Mutating a helical minibinder against a SpoU-type methyltransferase

A tyrosine on the target's C-terminal helix lay at the heart of the site, with nonpolar side chains around it, a long loop to one side and a helix bearing charged residues to the other. The target was a tRNA/rRNA methyltransferase SpoU type domain-containing protein from the Parcubacteria group, and its partner was a three-helix minibinder of 69 residues. All structures and outcomes described here were predicted by a structural model and, though plausible, remain unverified by experiment.

Target sequence: MINDKAIFLVLHNIRSAHNVGAIFRTADAAGVSKIFLCGITPTPKIQKTSSDLFHDRSINTTSDDGNFNDKIAKTALGAEKIVPWERHKQTWRLLKKLRGDGLRLIALEQTKSSKNIFSHKLPKNRNIVLILGNEVRGLSDKILNSVDDILEIPMHGKKESLNVSVAAGIALYQLKFGKF

Starting binder sequence: SELKEAKKELIEAFREFMNDPEVKEIFAKGTLTEEEREIVLQKWQDVDRAELYVEEVKEREKKEEDDDD

Here is the predicted structure of the unmutated complex.
Amino acid sequence: MINDKAIFLVLHNIRSAHNVGAIFRTADAAGVSKIFLCGITPTPKIQKTSSDLFHDRSINTTSDDGNFNDKIAKTALGAEKIVPWERHKQTWRLLKKLRGDGLRLIALEQTKSSKNIFSHKLPKNRNIVLILGNEVRGLSDKILNSVDDILEIPMHGKKESLNVSVAAGIALYQLKFGKF
Amino acid sequence: SELKEAKKELIEAFREFMNDPEVKEIFAKGTLTEEEREIVLQKWQDVDRAELYVEEVKEREKKEEDDDD
């Protein structure tokens, strides 16, 4: 059964422009509503965004691309121009705002308290934010203490057994289209 | 529409990936050997190809829209 819930993506300190571009492609294909590029995560070229409920309504008129990395487009193949995105320097401030907006915050990370994403049940119509962390260091305790759920792909680990863009794809499709 | 069908194929590719007996066995173990990681990545290629097809259809439809007017 296809679920119509809105899913947002937070990319916390993703290092690789290649991974960011691949994640944009996946997000576009799955119908992700917006990607938040946080911390050191590289950004595509700044573009004007159309208004919606969860969009930053400010129009960025500067060409200052401080985290810009043109290699994102190589793997995103146009998706970076379709999926709305915002840059945020401090992930914890963004997460506080998103929780205040009523979104359920879900971290993808293997911890002692994480639950298996394939068996964890979420309400079908609850809007969610999926949060992905640094390829090596993952998500900080500050971020993990701010979320509603910590889910893992069972083979997901500190050694990066799966590329983060593949892990993102599995998690995103499971949360949006999967059956528990 | 062609885009709608492409998205359906993507969802089916993902479901075929998750229902693959070898993938299911690997996920059940909870940690991967290097060989198992390569198996997962190899089988993910079908999903990746379906994603690329979705983007290809979007680009084709955008180009046709521009050419019409």

At the outset, the binder's Leu10, Phe14, Trp44 and Glu51 surrounded that tyrosine, Tyr173. Each round of mutations was made on the running best, initially this starting design.

In round 1, the R15H and E59F variant made a far stronger predicted interaction, and both mutations were kept. In the binder's first helix, Arg15 had only grazed target Met1 and Phe177, whereas the compact His15 formed a hydrogen bond to the Phe177 backbone. Position 59, in the third helix, had no persistent contact as either glutamate or phenylalanine at this stage. The new bond may have helped, but the contacts did not fully explain so large a gain.

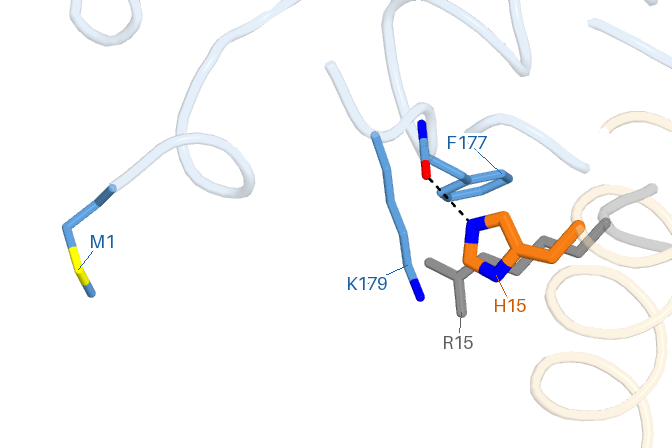
R15H near target Met1, Phe177 and Lys179, with the old side chain in gray, the new one in orange and target residues in blue. In every panel, a dashed line is a polar contact in that particular model; a bond that most other predictions lack is treated as absent in the text.

Following F27L and E34A in round 2, predicted affinity decreased relative to the running best, and the pair was dropped. Phe27, in the second helix, had rested against target Phe118, Ile153 and Met155, but leucine reached only Phe118. Ala34, in the third helix, removed a negative charge beside target Glu160 and retained little contact with it. Any relief from repulsion was probably outweighed by poorer filling of the hydrophobic patch.

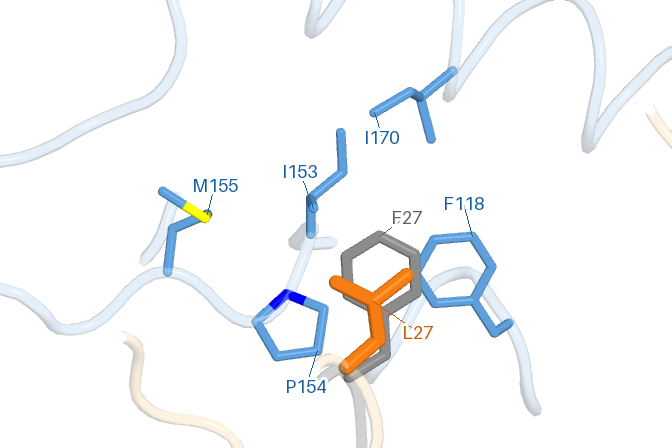
F27L beside target Phe118, Ile153 and Met155.

Judged against the running best, E34K and W44F in round 3 diminished the modelled binding and were set aside. Trp44, in the third helix, had spanned target Val166, Gly169, Ile170 and Tyr173. A glycine leaves room on a helix surface for a broad ring, and the smaller phenylalanine fell short of Tyr173, a likely cause of the loss. Lys34 only brushed target Glu160, and binder Arg37 lost its hydrogen bond to the backbone of target Ser161.

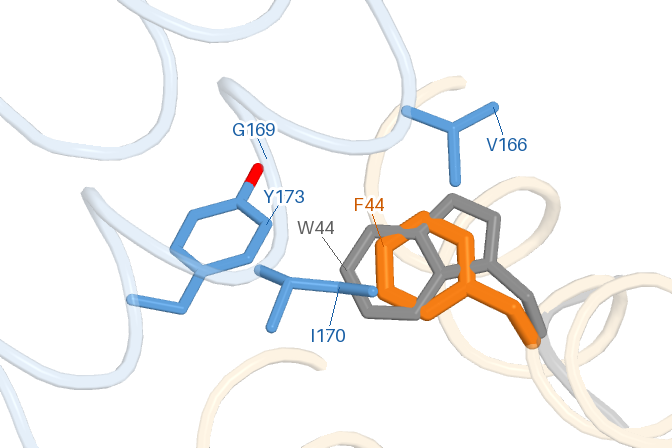
W44F with target Val166, Gly169, Ile170 and Tyr173.

Round 4 combined E34K with E55L, and the predicted interaction gained strength, making this the running best. Both glutamates in the third helix had faced like charges, Glu34 near target Glu160 and Glu55 near target Asp28. Lys34 now lay against Glu160 with a complementary charge, while Leu55 settled among target Arg25, Leu77 and Ala79. Binder Glu51 gave up a salt bridge to target Arg25 but gained packing on Ala29 and Tyr173. Exchanging repulsion for nonpolar contact plausibly helped, although neither mutation was tested alone.

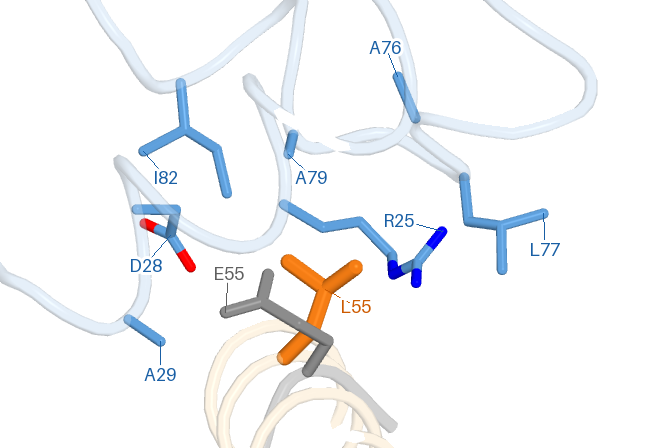
E55L among target Arg25, Asp28, Leu77 and Ala79.

With T31Y, V40M and D48Q in round 5, computed affinity increased, and all three were carried forward. In the loop before the binder's third helix, Thr31 had skimmed target Pro154 and Met155, whereas Tyr31 lay against His156. Within that helix, Met40 met target Leu162 as valine had, and Gln48 surrendered the aspartate's salt bridge to target Arg25. The hydrogen bond from binder His15 also disappeared. Larger side chains against the target's loop may have repaid these losses, but their separate contributions were unresolved.

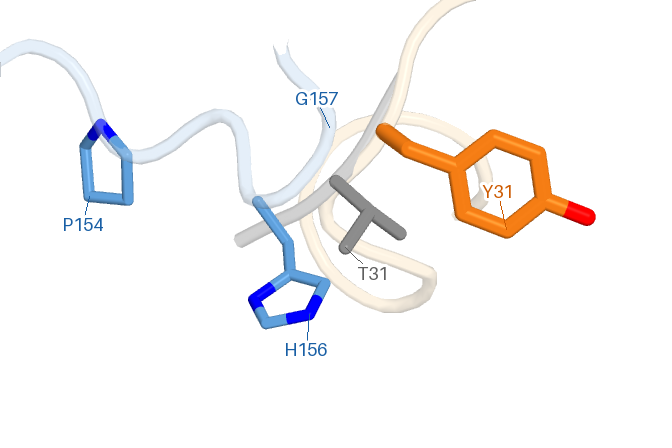
T31Y near target Pro154, His156 and Gly157.

In round 6, E9Q and R37K conferred essentially no change in predicted binding, so the running best stood. Position 9, in the first helix, made no lasting target contact in either form. In the third helix, Lys37 preserved the arginine's hydrogen bond to the backbone of target Ser161, suggesting that either long, positive donor could serve. Binder Tyr31 lost its contact with target His156 at no evident cost.

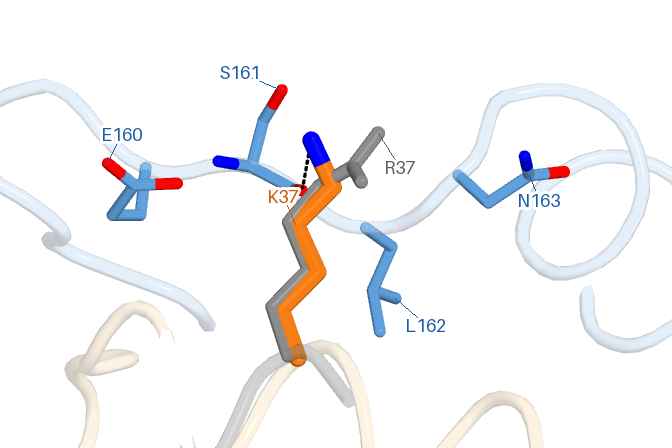
R37K beside target Glu160, Ser161 and Leu162.

The I11V and K62A variant of round 7 kept about the predicted strength of the running best and was not adopted. Val11, in the first helix, still touched target Phe177, as suited an exchange between similar branched side chains. Ala62, in the third helix, lost the lysine's packing against target Phe54, and binder Tyr31 again left target His156. Neither contact appeared essential.

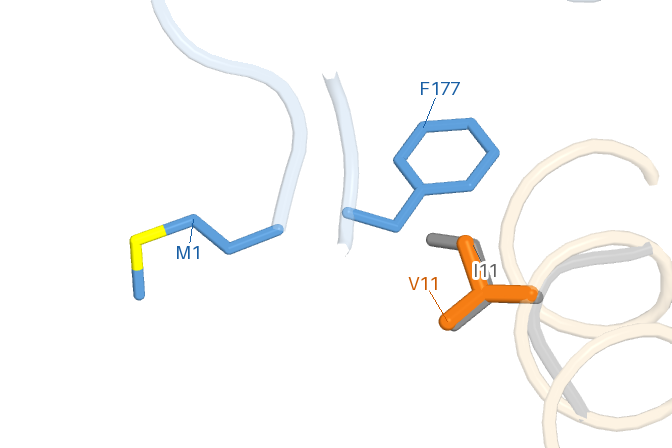
I11V with target Met1 and Phe177.

After M40V and E51Q in round 8, modelled affinity fell below that of the running best, and both were discarded. Valine at position 40 scarcely reached target Leu162, against which methionine had packed. Gln51, in the third helix, retained the glutamate's hydrogen bonds to target Thr26 and Tyr173 but no longer packed against Thr26. Either the shorter side chain or the loss of a charged hydrogen-bond acceptor could have been responsible.

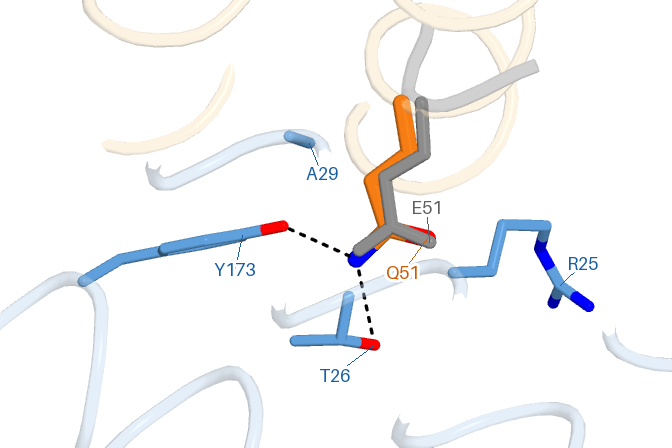
E51Q among target Arg25, Thr26, Ala29 and Tyr173.

Compared with the running best, G30F and K62M in round 9 weakened predicted binding and were not retained. Gly30, in the binder's loop, had shared a main-chain hydrogen bond with target His156, while Phe30 only grazed Met155 and His156. Its neighbours Tyr31 and Leu32 lost contact with target His156 and Ser161, respectively. Glycine permits backbone angles that other residues resist, so replacing it may have distorted the loop. Met62 meanwhile traded packing on target Phe54 for a glancing contact with Ile82.

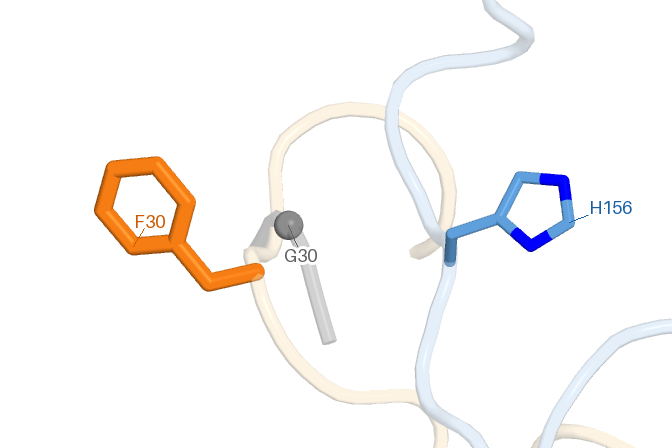
G30F next to target His156.

Round 10 introduced F14H, Y31I and L41Y, and the computed interaction lost strength, leaving the running best in place. Phe14, in the first helix, had lain against target Tyr173 and Gln174; the more polar histidine met Tyr173 and Phe180 instead. Ile31 made only marginal contact with target His156 and Gly157. In the third helix, Tyr41 kept the leucine's contact with target Asn163 and added a hydrogen bond to target His18. That bond apparently could not offset the other changes, which included binder Glu51 losing its packing on Tyr173.

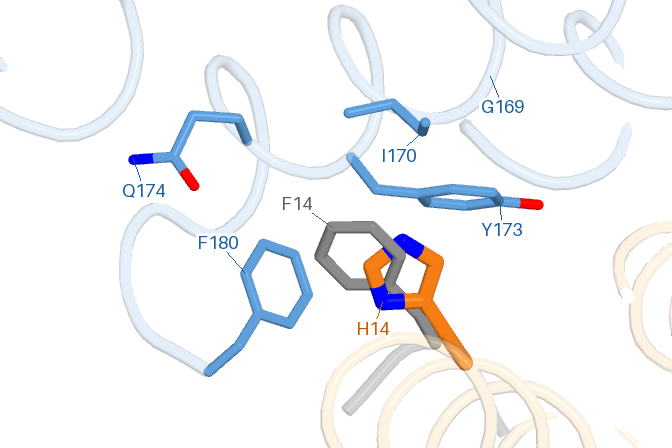
F14H near target Tyr173, Gln174 and Phe180.

Predicted affinity was roughly maintained after L41N, V54I and F59K in round 11, and none of these third-helix mutations was kept. Asn41 loosened the contact with target Asn163, while Ile54 rested on target Ala29, which valine had only brushed. Phe59 had by now settled against target Phe54, Gly78 and Ile82, and lysine replaced that packing with a hydrogen bond to the Leu77 backbone. Gains and losses may have cancelled.

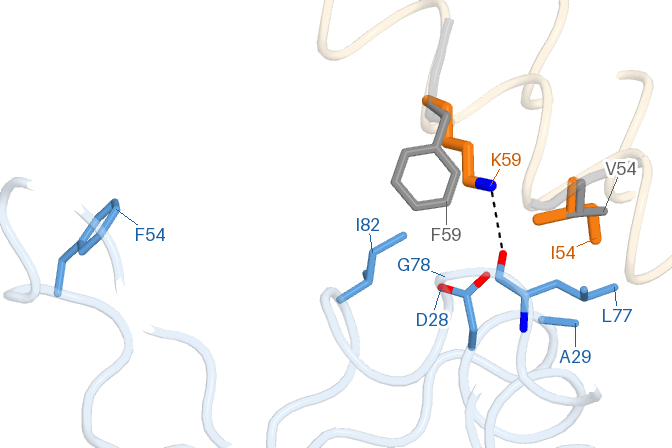
F59K and V54I with target Ala29, Phe54, Leu77, Gly78 and Ile82.

Set against the running best, L10T and I11M in round 12 made no appreciable difference to modelled binding and were left behind. In the first helix, Thr10 kept the leucine's contact with target Tyr173 but lost Ala29, and Met11 took over the packing on target Phe177. Together with the earlier valine, this suggested that position 11 accepted nonpolar side chains of varied shape.

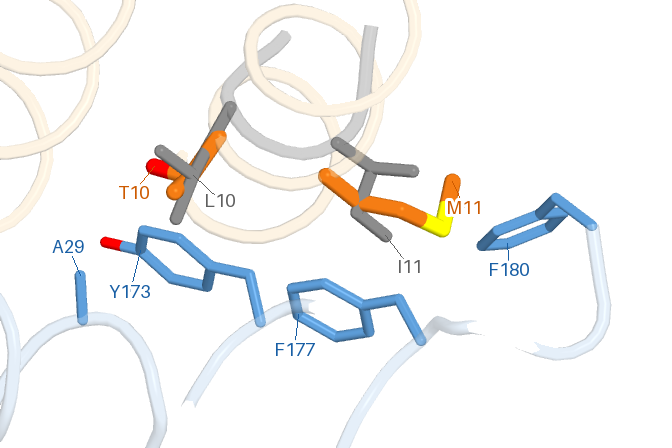
L10T and I11M beside target Ala29, Tyr173 and Phe177.

In round 13, the I26R and R37Y variant made a far weaker predicted interaction than the running best and was rejected. Ile26, in the second helix, had packed against target Met155, and Arg37 had bonded to the backbone of target Ser161. The variant could not be placed reliably on the target, so its contacts were unknown. A charge beside methionine, or a bulky ring replacing a flexible donor, might have disrupted the fit.

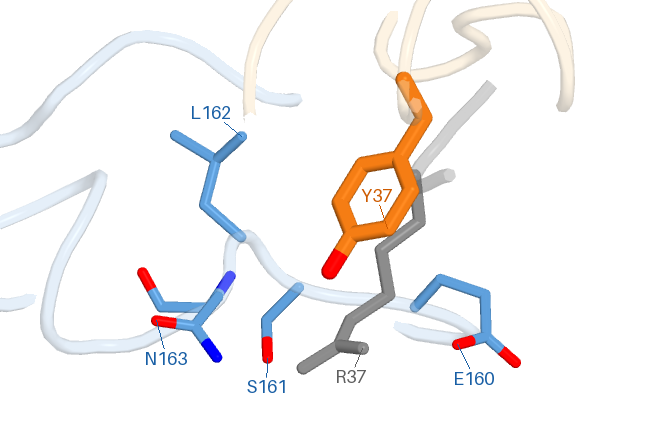
R37Y, with the variant laid onto the earlier design's pose, near target Glu160, Ser161 and Leu162.

Following F14H and Y31T in round 14, computed affinity dropped sharply, and the running best was unchanged. His14 touched target Tyr173 and Phe177 but lost Gln174, and Thr31 had no stable contact in place of the tyrosine's packing on target His156. Both variants containing His14 had thus fared poorly, consistent with a need for a nonpolar ring there. Both also lacked Tyr31, however, so the effects could not be separated.

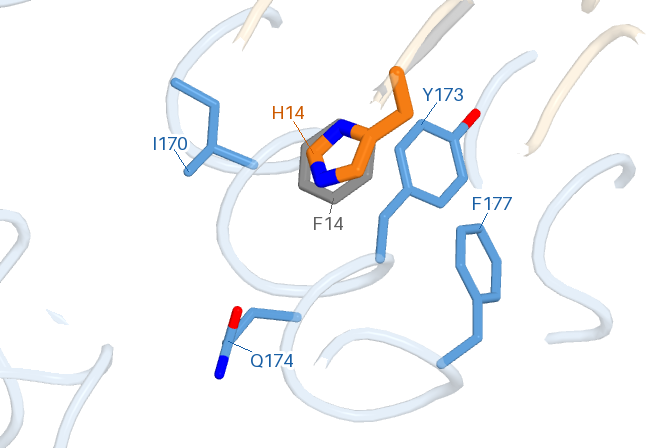
F14H with target Tyr173, Gln174 and Phe177.

Judged against the running best, F14I and E51L in round 15 greatly diminished predicted binding and were discarded. No dependable arrangement of the complex emerged. The mutations removed both the ring that had packed on target Tyr173 and the carboxylate that had bonded to it and to Thr26. Leucine cannot form those hydrogen bonds, so the target's hydroxyl groups may have been left without a partner.

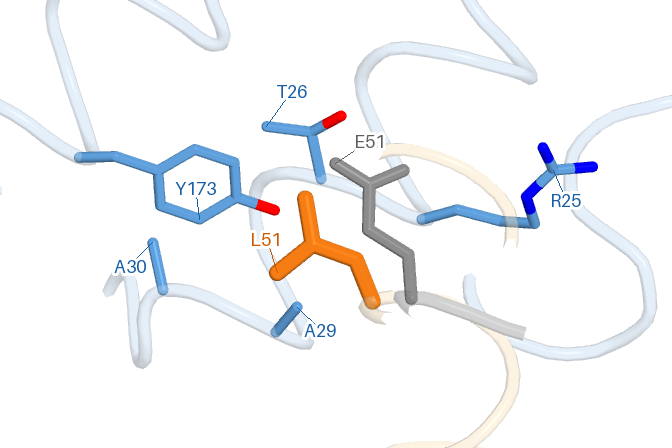
E51L, with the variant superimposed on the earlier design's pose, near target Thr26, Ala29 and Tyr173.

The best design overall was the one from round 5, carrying R15H, T31Y, E34K, V40M, D48Q, E55L and E59F. Its predicted binding was far better than that of the start, and its interface was modelled with confidence.

Final binder sequence: SELKEAKKELIEAFHEFMNDPEVKEIFAKGYLTKEEREIMLQKWQDVQRAELYVLEVKFREKKEEDDDD

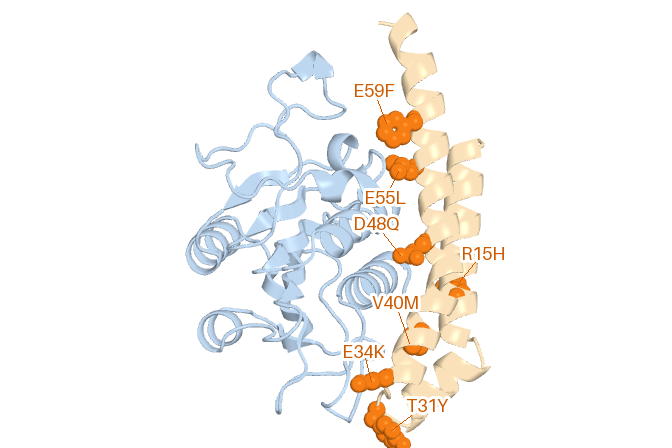
The final complex, with the target in pale blue, the binder in pale orange and side chains that differ from the start as orange spheres.

Taken together, the predictions favored a binder that enclosed target Tyr173 with phenylalanine at position 14, tryptophan at 44 and a glutamate at 51 that also bonded to target Thr26. Over target Phe118, Met155 and Leu162, they favored the substantial nonpolar side chains of binder Ile26, Phe27, Leu32 and Met40. Along the target's long loop, they preferred glycine at 30, tyrosine at 31 and arginine or lysine at 37. Lysine at 34 and leucine at 55 together suited the surroundings of target Glu160 and Asp28, while binder positions 9, 10, 11 and 62 appeared tolerant. Because mutations always came in groups, these assignments remained inferences. The features to avoid, by these predictions, were acids facing the target's acids, smaller side chains at 27 and 44, polar replacements at 14 and 26, bulky rings at 30 and 37, and loss of the carboxylate at 51.